# Reading a minibinder interface on LPP20

A glutamate projects from a helix of the Bacteroidota lipoprotein LPP20, placing a negative charge one turn away from a leucine. This lipoprotein is our target, and the binder is a 76-residue miniprotein.

Target sequence: MKSNLRGLIRSGAILGSFIIAFSACKSKKNAATPIEKNSGAVELTVPFSSKEFYSDKESFRAKSSGNSPDQPTARKIALQNAKSEMAGLIQTTIKKVTDQYTQQRTVGNQADFNNKFEELAREVTNQELVDVRVIGEKLFKEQNNTYTYWIAIEANKQTVMNGIDKGVANNKKIEQDYDKKKFEEIFNAEMDKLAKERGGN

Starting binder: MKKVDWKDYRLFRLPDGSYLLRIRLADTGEEVYAYLDLDELNKFLPYLINRIPGVRTIVEYDPKTKTIARVYREDQ

Structure prediction before any mutation:
């Protein structure tokens, strides 16, 4: 019921703007397009859009939001969501590095190696998220009198690498197949991709 | 469904408390608008603002409804 009524209204509002959007492309930054103006839209600046809030050679960075009628609760949700994004970022990075590593080296049992590194990635990630650094916070009051809290967080790449090294040292089978220098080279190459490619869209 | 180039997206809030996302169709470069409610915004925005190495964020737009049909991540 709600979506059908809103879909009709939204469809009508969009149709009026496409023609003017072409001519407005060369307008000054402050000018709103007709659909934005005719709809009463107010542009939002998405928090943490500048370069210092993206991952780079030294740091994993993630950001997210949370919404609640209660400000402290909105912050908790935002932090939990940012940590969830950070967990995916770190674990996927380690998975990509491990996959490239096993493509470049013969290991004893590849499935066992990959499974152990997946387990290790979760352990290292959970440890890092216990005391993650908050690098930005912003608070907005929504029209429905709830709050949206934005948090950006940072985890150090070397701390993650150190955790991997410690975890490997505790497993003789993995340790004998693990070339730390090679693994770190591949890891650093993945971090360099993050620093250089803003939009892997 | 149409794939989206969301690299230079712009976000707006509407008077009714919903949102408007300005994006480009990947095949034509045409600017289009998608309607979102607050729940959809909170669901999709983390995919748009966070970068994972070797992983591409795919945004699919439904031109009939003027909405975002899916947002997901795909290995490159």

All structures and binding effects here are model predictions, so experiments might show something different.

At the start, the binder's second strand pairs with the backbone of target V42 and L44, its helix covers target W150, and its R73 forms a salt bridge with that glutamate, target E85. Each mutant is made from, and compared with, the working design, meaning the best so far.

## The binder's sheet and its turns

Does binding get worse or better with P15S, Y33N and P46S?

Result: Worse, the model predicts. Helix residue S46 gains a hydrogen bond to target E85, but loop residue 15 loses target S39, and N33 only grazes target I35, where the tyrosine rested. Lost packing may outweigh the new bond.

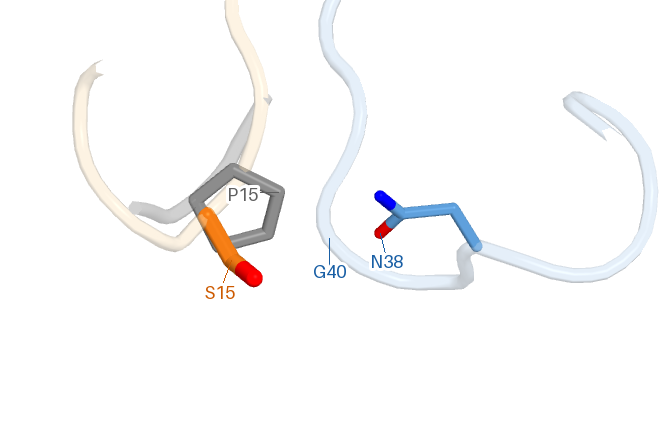
P15S near target N38 and G40, with the old side chain gray, the new one orange and target residues blue. The close-ups each come from a single predicted structure, whose polar contacts are dashed; only those that persist from model to model count as bonds in the text.

Is the interaction likely to be reinforced by E31Q and R73A?

Result: No, it is predicted to be badly undermined. The mutant cannot be placed reliably on the target. Binder E31 has no stable partner there, so the likelier cause is that alanine cannot keep R73's salt bridge to target E85.

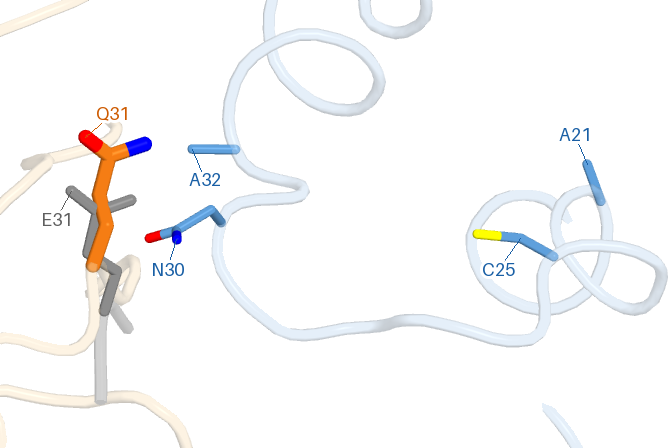
E31Q, shown with target A21, C25, N30 and A32.

How, do S18E and L36E change binding?

Result: They sharply erode predicted binding. No dependable complex emerges, yet neither strand position steadily touches the target beforehand, so contacts don't explain it. Added charges might disturb the binder's own sheet.

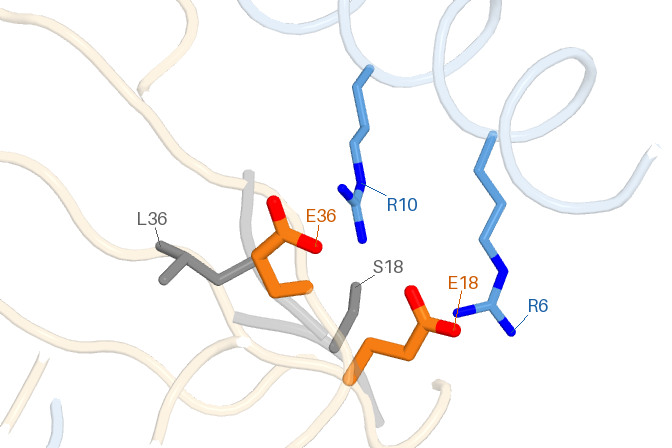
S18E and L36E overlaid on the earlier pose, with target R6 and R10.

Is binding worse or better with D16G, Y35R and R73K?

Result: Worse, by prediction. K73 keeps the bridge to target E85, loop residue 16 gives up a faint touch on target Q143, and strand residue R35 merely brushes target I19. These small differences offer no clear cause.

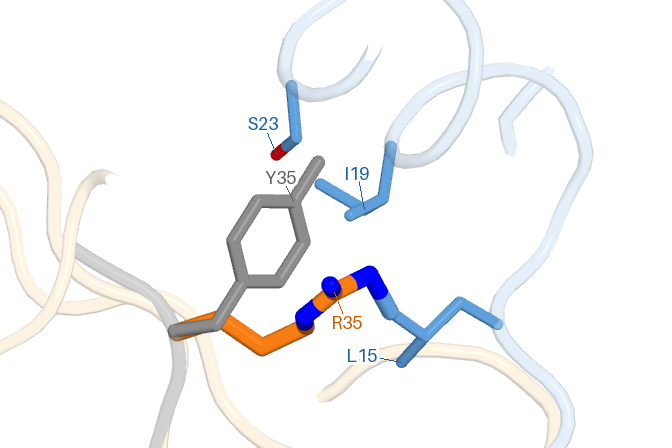
Y35R, shown with target L15, I19 and S23.

Are P15T and K66W likely to reinforce the interaction?

Result: No, they are expected to undermine it. W66 finds no lasting partner, while T15, like serine earlier, keeps target G40 but loses S39. Proline's rigid ring may help shape this turn, though neither replacement is tested alone.

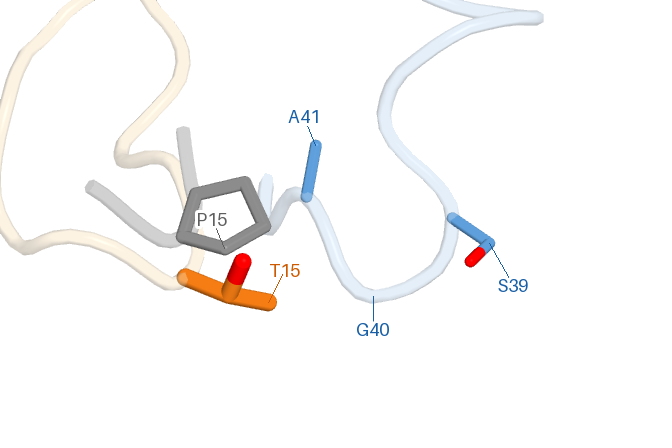
P15T beside target S39, G40 and A41.

## The binder's helix and the loops facing the target's helices

What do D39S, N42Q and I52Y do to binding?

Result: They greatly boost predicted binding. Loop residue Y52 keeps isoleucine's contacts with target L89 and T92, lies against G88, and hydrogen-bonds to both the side chain and backbone of E85. Glycine leaves room for a ring, and tyrosine's hydroxyl suits the nearby acid.

In the binder's helix, position 39 stays out of contact, and Q42 trades a hydrogen bond to target S65 for glancing touches. Tyrosine looks the likeliest contributor, but the swaps arrive together, and all three enter the working design.

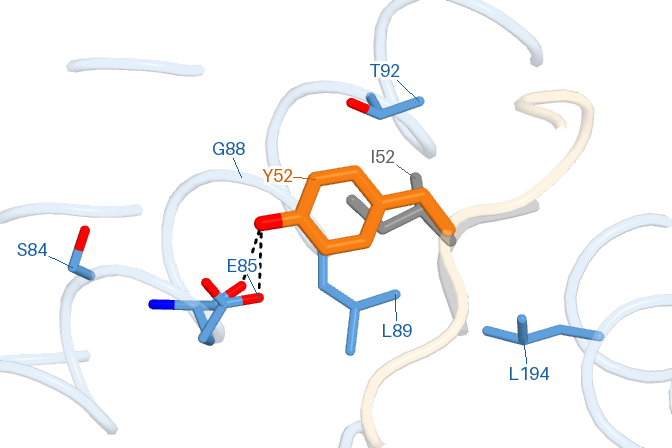
I52Y among target S84, E85, G88, L89, T92 and L194.

Does binding get worse or better with Q42M and Y52I?

Result: Much worse, the model predicts. M42 settles against target N67 and T148, and I52 still covers target G88, L89 and T92. The hydrogen bonds to target E85 vanish, however, suggesting that nonpolar contact alone is a poor substitute.

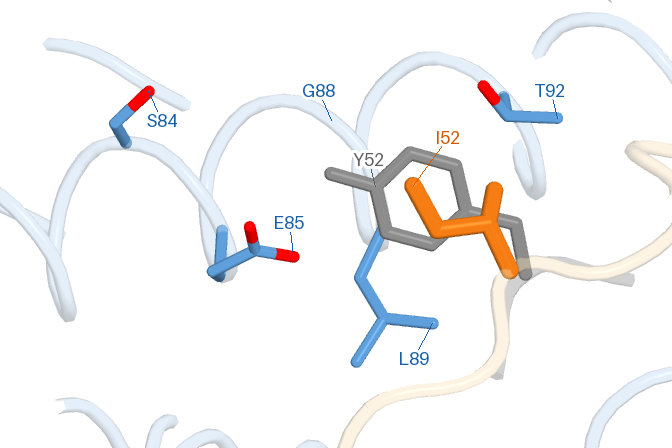
Y52I among target S84, E85, G88, L89 and T92.

Is the interaction likely to be reinforced by W6F and R51F?

Result: Yes, reinforced in the model. Both loop positions keep their contact with target R198, and F51 also reaches target Y54. An aromatic ring plausibly suits a tyrosine and an arginine better than another positive charge does. Both swaps join the working design.

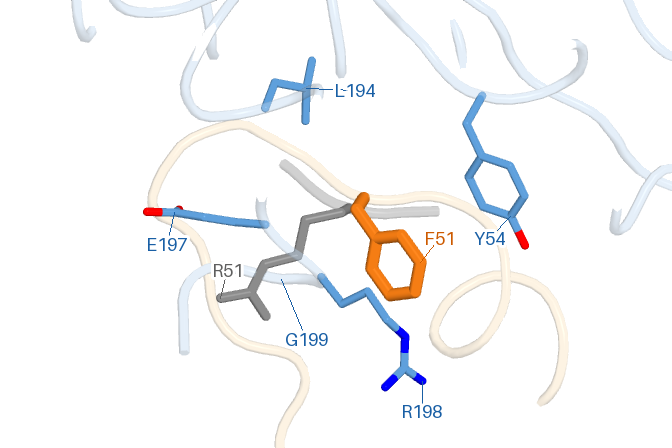
R51F with target Y54, L194, E197 and R198.

## The paired strand and the rim

How do F6M and F12Y change binding?

Result: They erode predicted binding. M6 exchanges packing against target R198 for a backbone hydrogen bond, and Y12, on the paired strand, trades target A41 for I35. The binder shifts and loses its salt bridges to target E43 and E142, which may explain the cost.

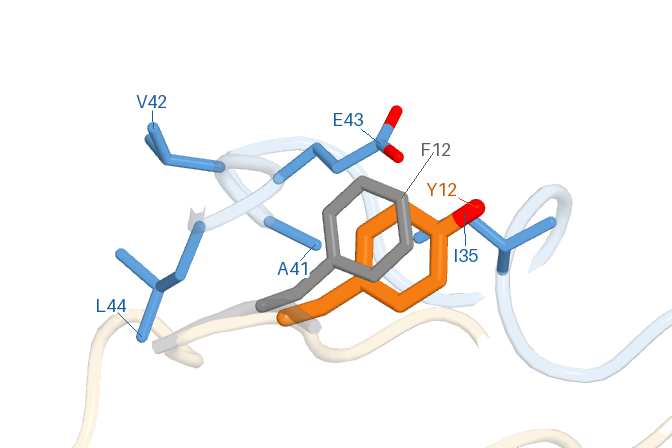
F12Y with target I35, A41, V42, E43 and L44.

Is binding worse or better with R22V, K64E and K66Q?

Result: Neither, by prediction. Strand residue V22 rests on target I35, which arginine only skimmed, while loop positions 64 and 66 make no lasting contact. The added nonpolar contact apparently buys little, and the swaps are not kept.

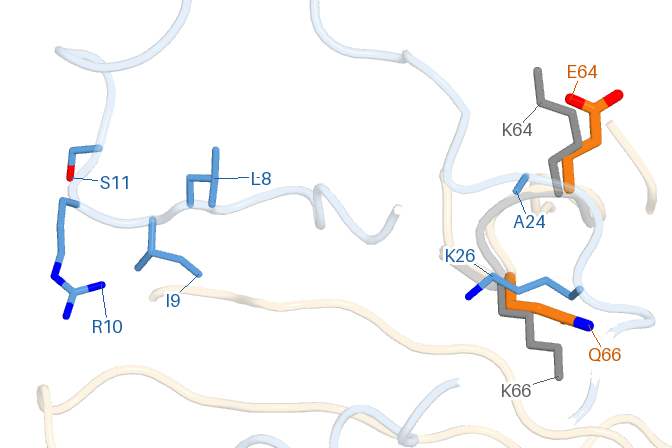
K66Q and K64E, shown with target L8, I9, R10, S11, A24 and K26.

Are V4L and K64E likely to reinforce the interaction?

Result: No, they are expected to leave it as is. Neither the first-strand nor the loop position engages the target. Elsewhere, binder R22 gains a salt bridge to target E36 as binder R13 loses its bridge to target E142, perhaps an even trade. The working design stays.

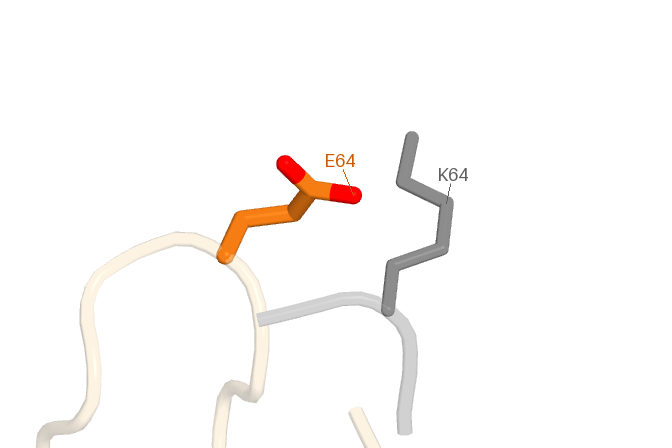
K64E, with no target residue close enough to draw.

What do Y47K, K64E and K66Q do to binding?

Result: They erode modelled binding. Helix position 47 has no stable target contact with either side chain, and Q66 only grazes target P34. The harm may be indirect, since binder F51 leaves target Y54 and the bridge to target E142 breaks.

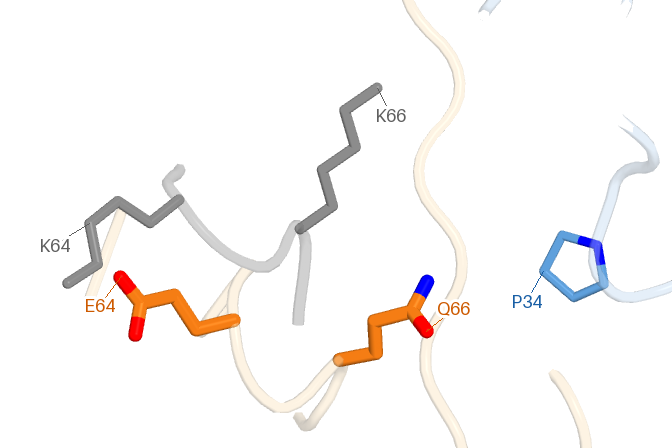
K66Q and K64E, shown with target P34.

Does binding get worse or better with just Y47K and K66Q?

Result: Worse, the model predicts, so the decline does not need K64E. Binder F51 again loses target Y54. Because K66Q is tolerated in an earlier mutant, suspicion falls on removing Y47, which may support the neighbouring loop.

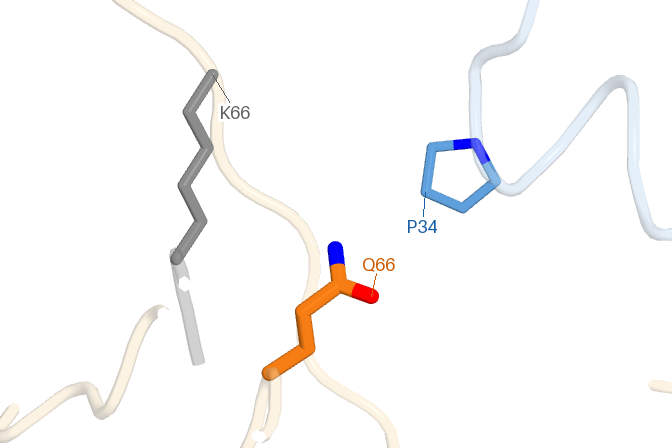
K66Q near target P34.

## The loop after the helix and the surrounding strands

Is the interaction likely to be reinforced by P53N and K64S?

Result: No, it is predicted to be severely undermined, and no trustworthy pose remains. In the working design, P53 nestles against target T92, T93, K96 and L194, whereas K64 has no steady partner. Polar, more flexible asparagine probably sacrifices both the fit and the loop's shape.

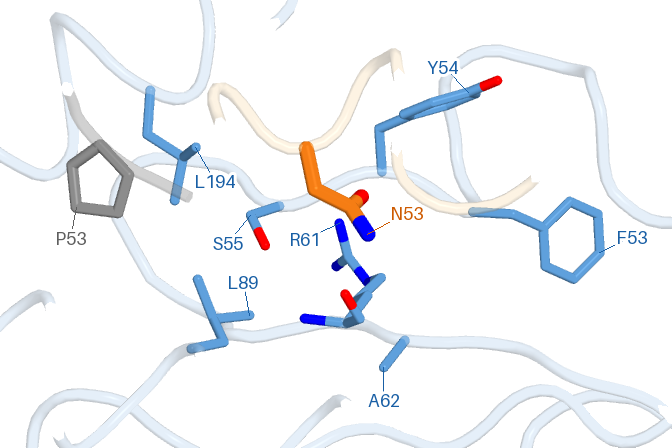
P53N overlaid on the earlier pose, with target residues including Y54, L89 and L194.

How do I58V, K64E and K66Q change binding?

Result: They erode computed binding. Strand position 58 and loop position 64 remain off the interface, Q66 brushes target P34, and binder L38 loses target N67. Trimming isoleucine might loosen the binder internally, but the contacts leave the cause open.

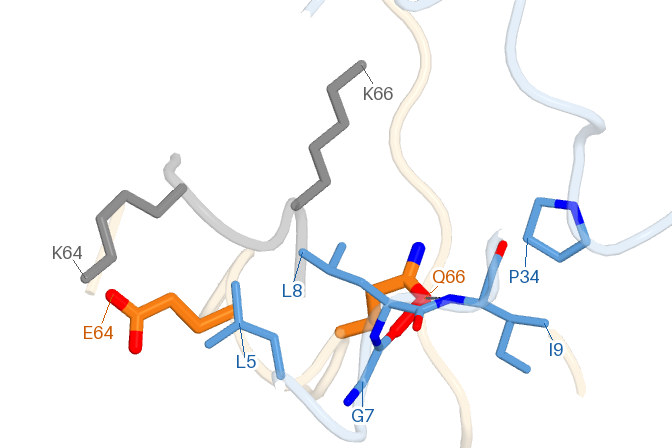
K66Q and K64E, shown with target L5, G7, L8, I9 and P34.

Is binding worse or better with F51W and P53K?

Result: Far worse, by prediction, with no credible docked arrangement. Tryptophan adds bulk where F51 meets target Y54 and R198, and lysine brings a positive charge where proline meets target K96. Either could hurt, though the earlier P53N mutant points toward the lost proline.

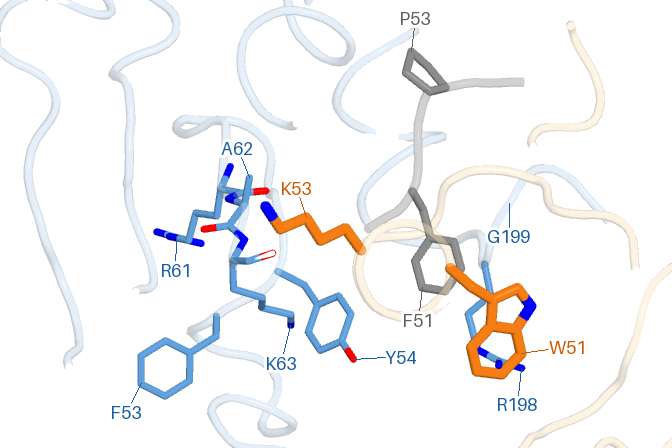
P53K and F51W overlaid on the earlier pose, with target residues including Y54, K63 and R198.

Are R13F and Q42F likely to reinforce the interaction?

Result: No, they are expected to undermine it. F13 preserves the strand's backbone bond to target V42 and its contact with L44, but loses target Q143 and the salt bridge to E142. New packing of helix residue F42 against target S65 and T148 apparently cannot compensate.

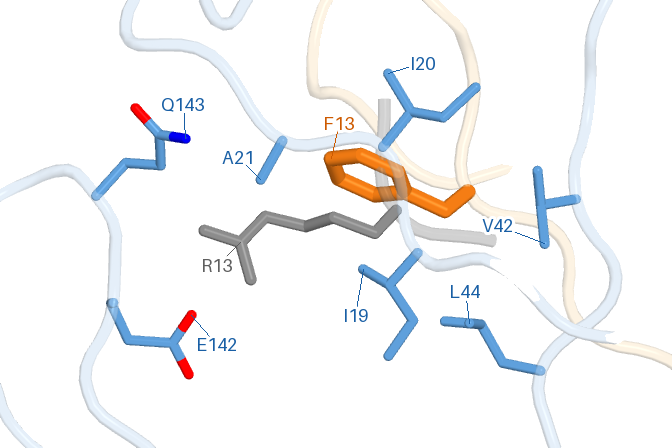
R13F with target residues including V42, L44, E142 and Q143.

What do V55R and R73S do to binding?

Result: They sharply erode predicted binding. Loop position 55, which formerly skimmed target T92, takes over the salt bridge to target E85 as S73 lets go. Meanwhile binder Y52 loses its hydrogen bonds to that glutamate, so the placement of the charge seems to matter.

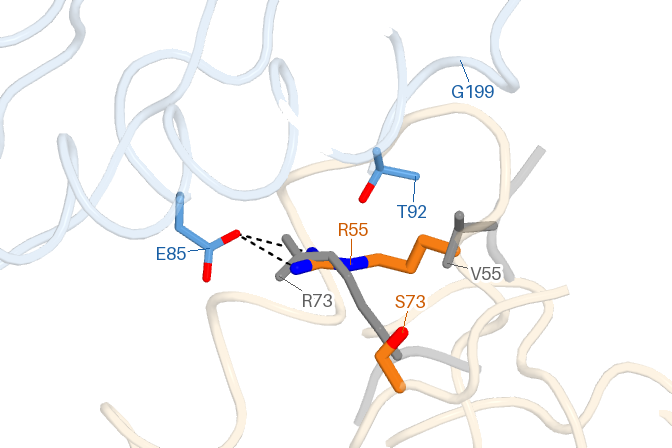
V55R and R73S with target E85, T92 and G199.

## The whole interface

The best design overall carries W6F, D39S, N42Q, R51F and I52Y, and is predicted to bind far better than the start.

Final binder: MKKVDFKDYRLFRLPDGSYLLRIRLADTGEEVYAYLDLSELQKFLPYLINFYPGVRTIVEYDPKTKTIARVYREDQ

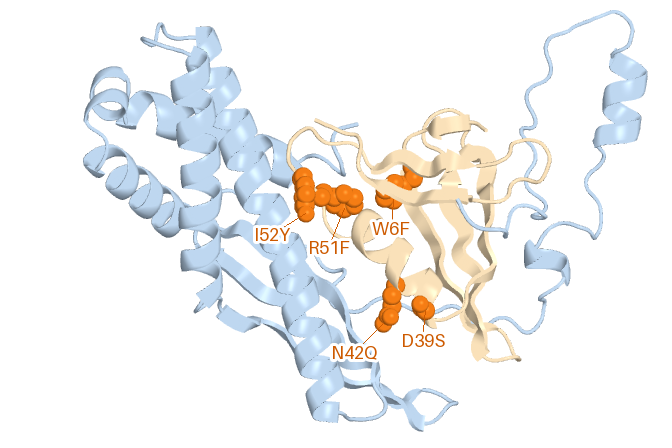
The final complex, with the target pale blue, the binder pale orange and side chains that differ from the start as orange spheres.

What does this target want? In the loop after the binder's helix, the predictions favor phenylalanine at 51 against target Y54 and R198, tyrosine at 52 covering target G88 and L89 while bonding to E85, and proline at 53 against target T92 and L194. They also favor arginine at 73 as that glutamate's charged partner.

Along the paired strand, the favored design matches binder R10 and R13 to target E43 and E142, and retains F12 and P15. Its nonpolar L45 and I49 cover target W150, although no swap tests them.

The predictions argue against replacing binder P53, moving the charge from 73 to 55, or adding charges at 18, 36 and 47, which lack steady target contacts. Since every mutant combines swaps, each of these preferences remains an inference.